Designing a nanobody against a putative pterin-4-alpha-carbinolamine dehydratase

A negatively charged glutamate in a loop stands out beside a patch of phenylalanines, valines and leucine on the target, a putative pterin-4-alpha-carbinolamine dehydratase from Phycisphaerales. All structures and binding outcomes here are computed, and none has been measured in an experiment.

Target sequence: MSTTPIKLADAQVSARLEEHPEWSRENHALTRTFVFVDFDQAFVFMSKVAEIAKQMNHHPDWQNRYNKLTINLTTHDVDGISELDFEMMQKIDALLDC

Starting nanobody, numbered sequentially along the chain: QVKLEESGGGLVQAGGSLRLSCAASGRTSGIFVVGWFRQTPGKERELVAAIFFVNDYPHYADSVKGRFTISRDNAKSTVYLQMNSLKPEDTAVYYCAARYNSREYDYWGPGTQVTVSS

A model of the two together, with the target as the first chain:
């Protein structure tokens, strides 16, 4: 059962990000950049993120150039950041913990 | 904040082996890469090996390929550097460092001395 996204206030976003210093707020998105050893490893990570996006029906704005991947999480329906973006952020970070 | 502590350094004869450990404590979630660096007096720190936490993918400097192996025990929050066939030129202070973001290693251990006698 999907929930209607609700735009988080700037203060709520800032408070939540205190617990995740590796992510930053840029414009209306949560942003993190990863630099891999090569394109193959960047693509492996992107494939794992794509599976998360399919399961959540929520998709990042991201750019990949060679071994560099920048992921931007935002909720276009609310022109800002919602709980969906933080949920996806946590699932992406969990890929690093096993 | 994450805290890194190296162990396993010491004195060893050329041709010998040592295993370094980098134990991570505190906030360990979100670490993307752990690298081992080494430094001799008067020189800049150089990357020896790194492990990318996605697939535990290793990377090695040319000078240590085939002799050193980096690995991770995620359950213990520990990264290892197995150093075989040690040479006098491997003598240095070895540091582990953690990277959360793109290119910068933001957190460093205090270092452990490795001395390889001829």

In the starting model, binder R27 in CDR1 forms a salt bridge with that glutamate, target E22, while Y100 and N101 of CDR3 rest against it. Binder F32 in CDR1 and F52, F53, V54 and Y57 in CDR2 cover the hydrophobic patch around target F36, V37 and L96. This nanobody is the first working design.

What do F32M and Y57A do together?

Prediction: Computed binding goes down sharply. Binder F32 lies against target F34, V35, F36 and L96, and binder Y57 against target V37 and Q41. With both rings gone, the variant cannot be placed reliably. Lost packing is a plausible cause, but the two mutations cannot be judged separately.

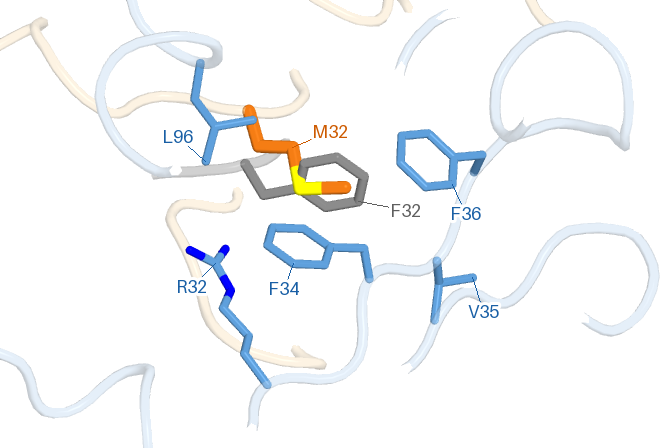
F32M near target F34, V35, F36 and L96, with the old side chain gray, the new one orange and target residues blue. In every panel, a dashed line is a polar contact in that particular model; the text goes by what most predictions agree on, which may be fewer bonds.

How does the CDR1 pair G30E and I31L fare?

Prediction: The variant ranks far lower. The backbone of binder G30 hydrogen-bonds to target R32, while binder I31 only grazes target L96. The new contacts are uncertain, but a glutamate may crowd a close approach that glycine allows.

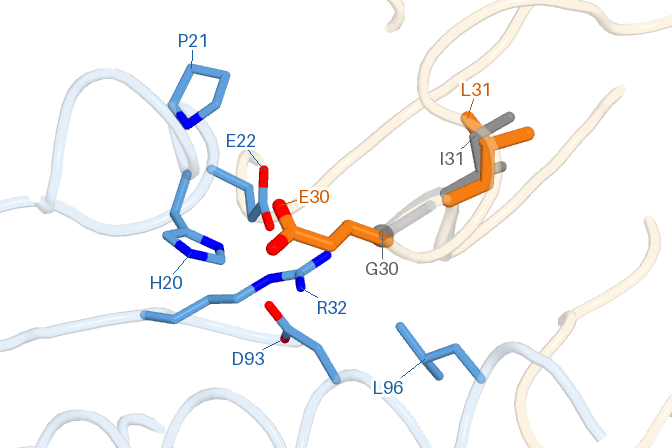
G30E and I31L, laid onto the working design's pose, near target E22, R32, D93 and L96.

What follows from F52M and N55L in CDR2, with R99N and Y100W in CDR3?

Prediction: This is a large predicted loss, with no dependable model of the complex. Leucine cannot make the side-chain hydrogen bond of binder N55 to target K48, and asparagine may be too short to reach the target V35 backbone as binder R99 does. The rings against target F36, V37 and E22 change too, so the cause stays open.

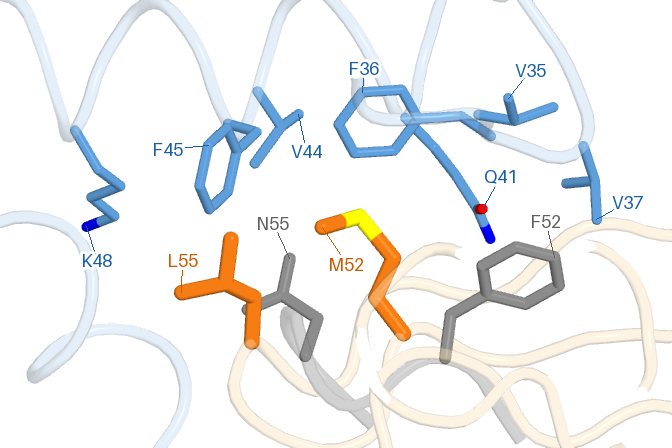
F52M and N55L near target F36, V37, Q41 and K48.

How do F52W and R99K compare with the working design?

Prediction: They give a poorer predicted binder, whose position on the target is unclear. Both mutations keep their chemical class but alter shape. Tryptophan may fit less well against target F36 and V37, or lysine may miss arginine's hydrogen bond to the target V35 backbone.

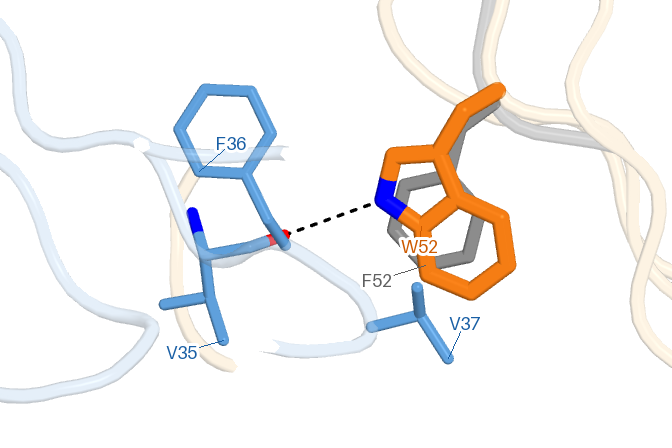
F52W beside target V35, F36 and V37.

What happens with F32L in CDR1 and R103P in CDR3?

Prediction: Computed binding goes up. Binder L32 keeps the packing against target F34 and L96, though not V35 and F36. Binder R103 sits near the like charge of target K68, whereas the neutral proline just brushes target V35. Relief of repulsion could contribute, although neither mutation is tested alone. Both enter the working design.

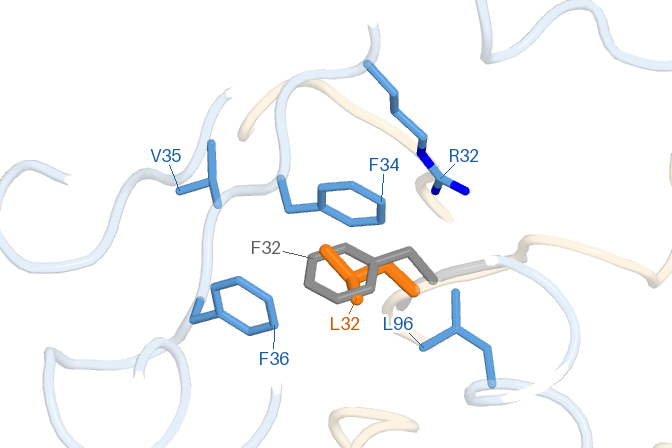
F32L among target F34, V35, F36 and L96.

Where does a variant with R27L, F53L, V54L and N55M rank?

Prediction: It ranks far lower and has no trustworthy placement. Leucine at binder position 27 cannot form the salt bridge with target E22. The CDR2 mutations also reshape side chains facing target L96, F36 and F45, so lost charge pairing and altered fit are both candidates.

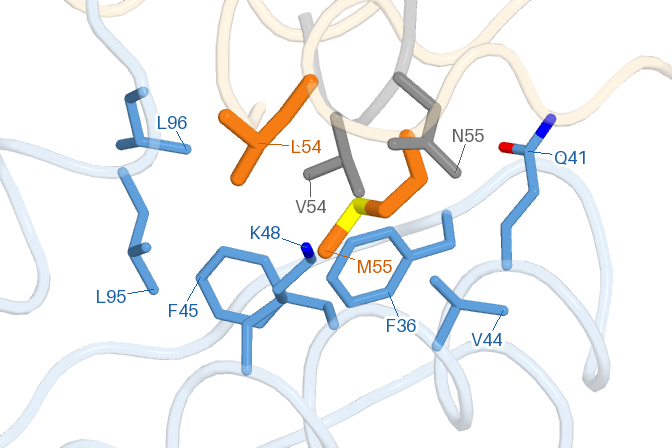
V54L and N55M near target F36, Q41, V44, F45 and K48.

What is the effect of F53M with R99Q?

Prediction: The pair is computed to be favorable. Binder F53 contacts target L96, and the flexible methionine reaches both L96 and the terminal C98. Binder Q99 gives up the hydrogen bond to target V35 and has no lasting contact. Elsewhere, binder T28 and G30 gain backbone hydrogen bonds to target C98 and L96, and binder S29 meets target D97, while some packing on target F34, F36 and V37 disappears. The nanobody appears to shift toward the target's tail. Both mutations are kept.

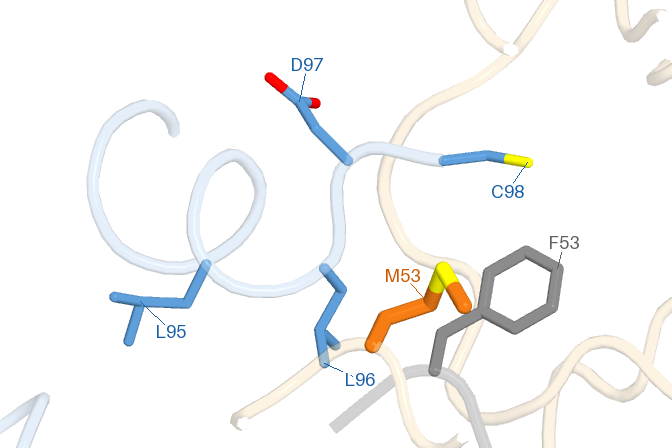
F53M beside target L96, D97 and C98.

How do F52L, Y57N, Y100F and S102A fare together?

Prediction: They make a much poorer predicted binder. In the working design, binder F52 now touches target Q41, binder Y100 rests on target E22, and binder S102 lies against target V35 and F36, with a backbone hydrogen bond to V35. Binder Y57 has no stable contact. The variant's geometry is too uncertain to show which mutation matters.

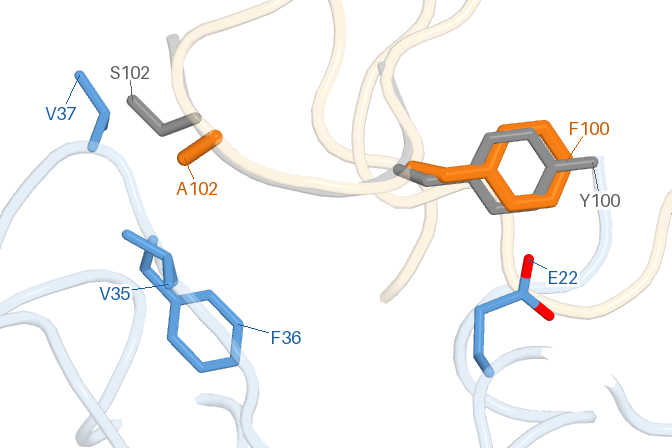
S102A and Y100F, laid onto the working design's pose, near target E22, V35 and F36.

What do F52G and N101S do?

Prediction: Computed binding goes down steeply, and no reliable complex emerges. Glycine leaves no side chain to meet target Q41 and may loosen CDR2. Serine may fall short of the target V35 backbone, to which binder N101 hydrogen-bonds.

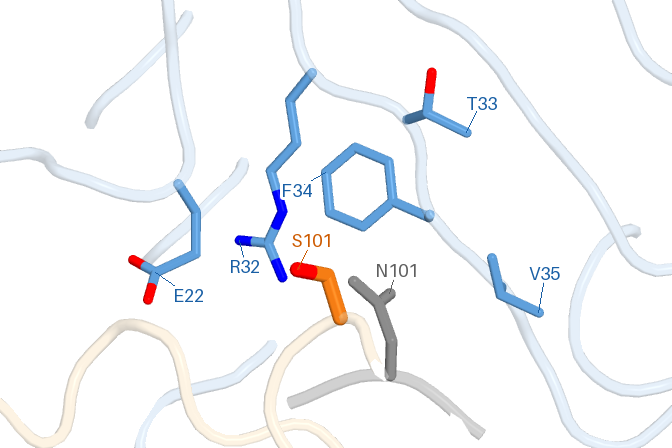
N101S, laid onto the working design's pose, near target R32, T33 and V35.

What if F52G is paired with Y100R?

Prediction: The result is a large predicted loss. The rings facing target Q41 and E22 are both replaced, and the new contacts cannot be read with confidence. Sharing F52G with the previous variant casts suspicion on the glycine, but does not establish what Y100R does alone.

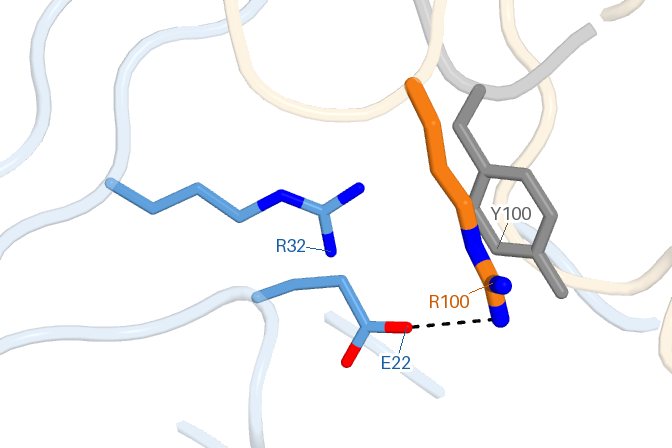
Y100R beside target E22 and R32.

How does the combination of T28P, G30L, F52W and S102G compare?

Prediction: It is computed to be strongly unfavorable, with no settled binding position. Binder T28, G30 and S102 make backbone hydrogen bonds with target C98, L96 and V35, respectively. Adding proline and removing or adding glycine all change the shapes a backbone prefers, which may disturb these bonds. The larger ring near target Q41 could also contribute.

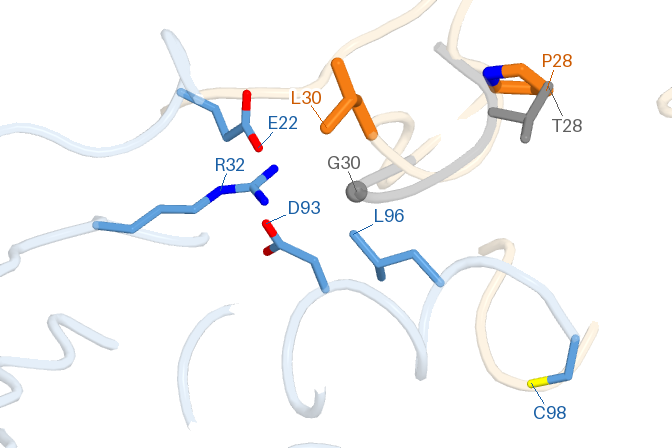
G30L and T28P near target R32, D93, L96 and C98.

What comes of R27D, G30L, L32P and Y100H?

Prediction: The variant ranks far lower, and its contacts are unresolved. Aspartate puts a negative charge where binder R27 pairs with target E22, and histidine alters another contact with that glutamate. Leucine and proline may distort CDR1 where it meets target R32, F36 and L96.

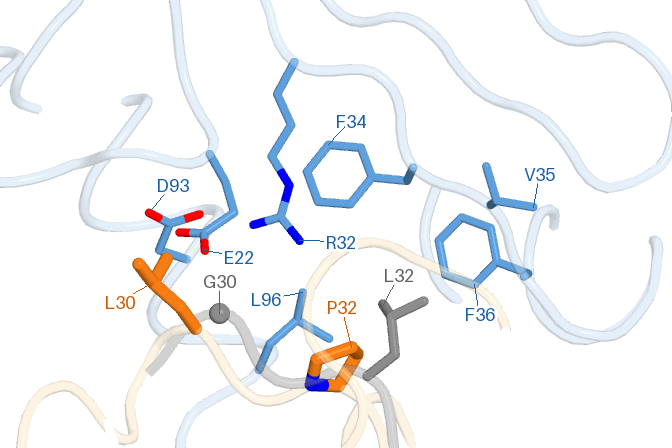
L32P and G30L, laid onto the working design's pose, near target R32, F36 and L96.

What does F52Q do on its own?

Prediction: It gives a better predicted binder. Binder position 52 trades contact with target Q41 for V37. Binder Y57 picks up target Q41 and binder S29 gains target D93, while binder L32 leaves target L96 and binder N101 leaves target V35. Because the mutation is isolated, it shows that a ring is unnecessary here in this design; a slimmer, polar side chain may let the neighboring loops settle. Q52 joins the working design.

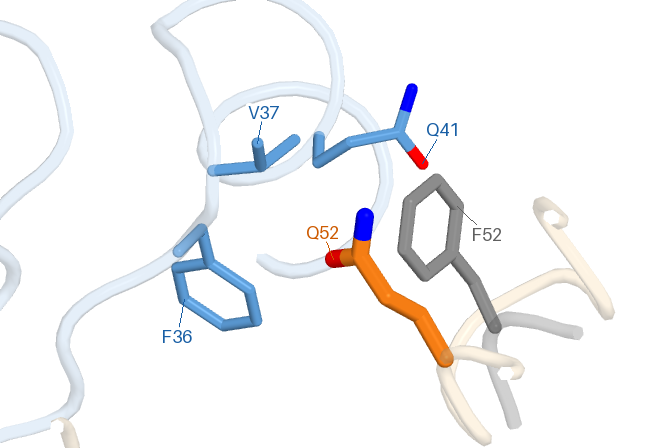
F52Q beside target F36, V37 and Q41.

What happens with S29T, I31V, Y100R and N101V?

Prediction: Together they bring a predicted gain. Binder T29 extends its packing from target D93 to A94 and D97. Binder V31 keeps a backbone hydrogen bond with target L96 and adds contact with C98. Binder R100 preserves the tyrosine's contacts and adds a salt bridge to target E22, against which binder V101 now rests. Binder Q52 also moves to lie on target F36 and hydrogen-bond to the V37 backbone, while framework N74 loses a bond to target C98. Charge pairing and closer packing may both help, and all four mutations are carried forward.

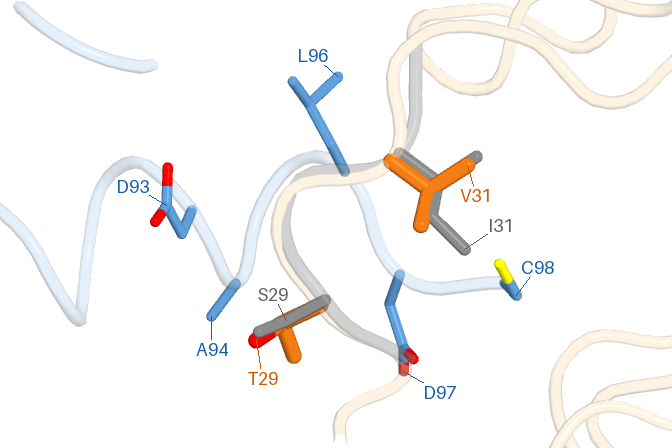
S29T and I31V near target D93, A94, L96, D97 and C98.

How do T28D and L32F fare?

Prediction: Computed binding goes down markedly, leaving no credible placement. Binder T28 hydrogen-bonds to target D97, so an aspartate there may be repelled. Phenylalanine is accommodated at binder position 32 in the starting design, but might now crowd target F36, which the leucine touches.

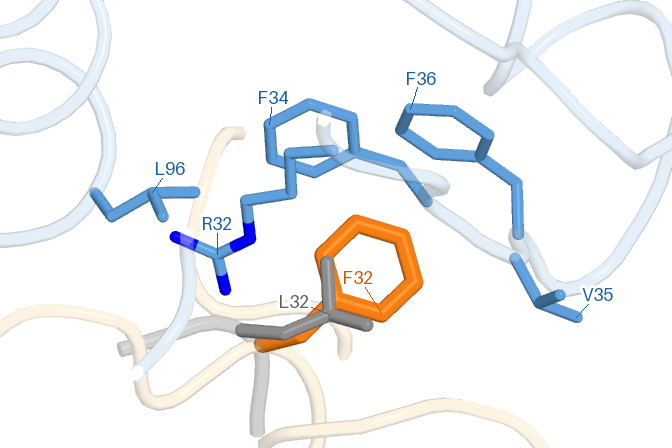
L32F near target F34, V35, F36 and L96.

What is the effect of N55T with R100S?

Prediction: The variant is a much poorer predicted binder. Binder T55 gains a hydrogen bond to target Q41 and packing against Q41 and V44, where asparagine hardly touches. Binder S100 keeps the backbone bond to target R32 but loses both packing and salt bridge with target E22. Binder Q52 also loses its bond to target V37. These losses seem to outweigh the added contacts.

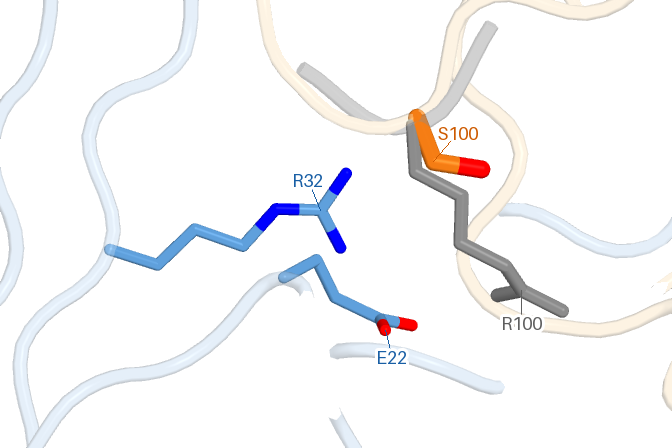
R100S beside target E22 and R32.

Where does a variant with R27G and Y57F rank?

Prediction: It ranks far lower. Binder R27 forms salt bridges with target E22 and D93 and hydrogen bonds to target H20 and the E19 backbone, and glycine keeps none of them. Binder F57 still lies against target V37 and Q41. The missing arginine is therefore the likelier cause, though binder Q52 again loses its hydrogen bond.

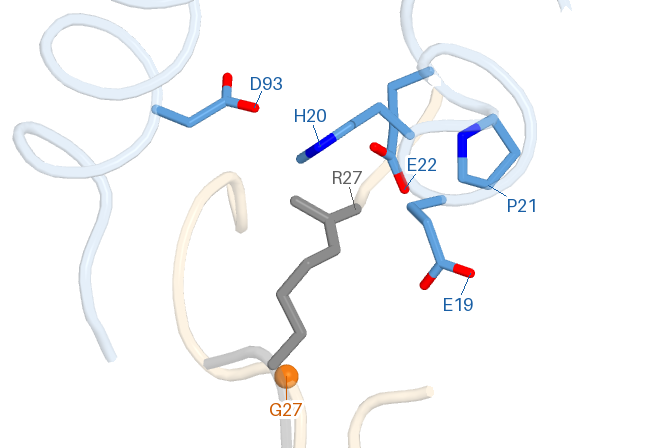
R27G near target E19, H20, E22 and D93.

What do T28W and V34R in CDR1 do?

Prediction: They produce a large predicted loss. Both new side chains press against target C98, but binder W28 lacks threonine's hydrogen bond to target D97. Binder R27 switches to target D97 and leaves target H20 and E22, which suggests that the arginine's placement matters as well as its charge.

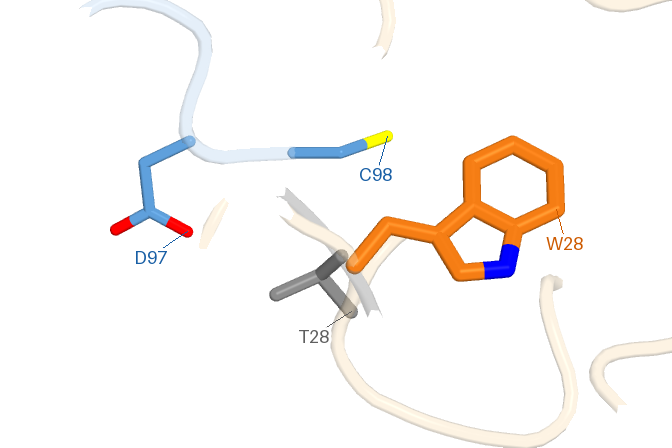
T28W beside target D97 and C98.

The best design overall carries S29T, I31V, F32L, F52Q, F53M, R99Q, Y100R, N101V and R103P, and is a far better predicted binder than the start, with a confidently modelled interface.

Final sequence: QVKLEESGGGLVQAGGSLRLSCAASGRTTGVLVVGWFRQTPGKERELVAAIQMVNDYPHYADSVKGRFTISRDNAKSTVYLQMNSLKPEDTAVYYCAAQRVSPEYDYWGPGTQVTVSS

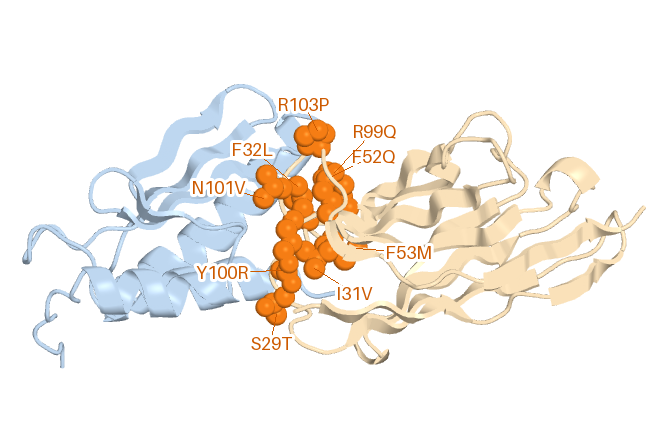
The whole final complex, with the target pale blue, the binder pale orange and side chains that differ from the start as orange spheres.

The predictions favor positive charge around target E22, supplied by arginines at binder positions 27 and 100, with V101 packed alongside. They also favor a CDR1 whose backbone pairs with the target's tail from D93 to C98, using threonines at 28 and 29, glycine at 30 and a compact valine at 31. Moderately sized hydrophobic side chains at binder 32, 53 and 54 cover target F36, F45, L96 and C98. Binder Q52 bonds to the target V37 backbone, binder Y57 covers target V37 and Q41, and binder S102 sits against target V35.

The predictions disfavor removing either arginine, placing acidic residues near target E22 or D97, enlarging binder positions 28 or 30, putting proline in CDR1, and reducing binder position 52 to glycine. Each of these cautions is inferred from variants with several mutations, and only glutamine at 52 has its predicted benefit shown in isolation.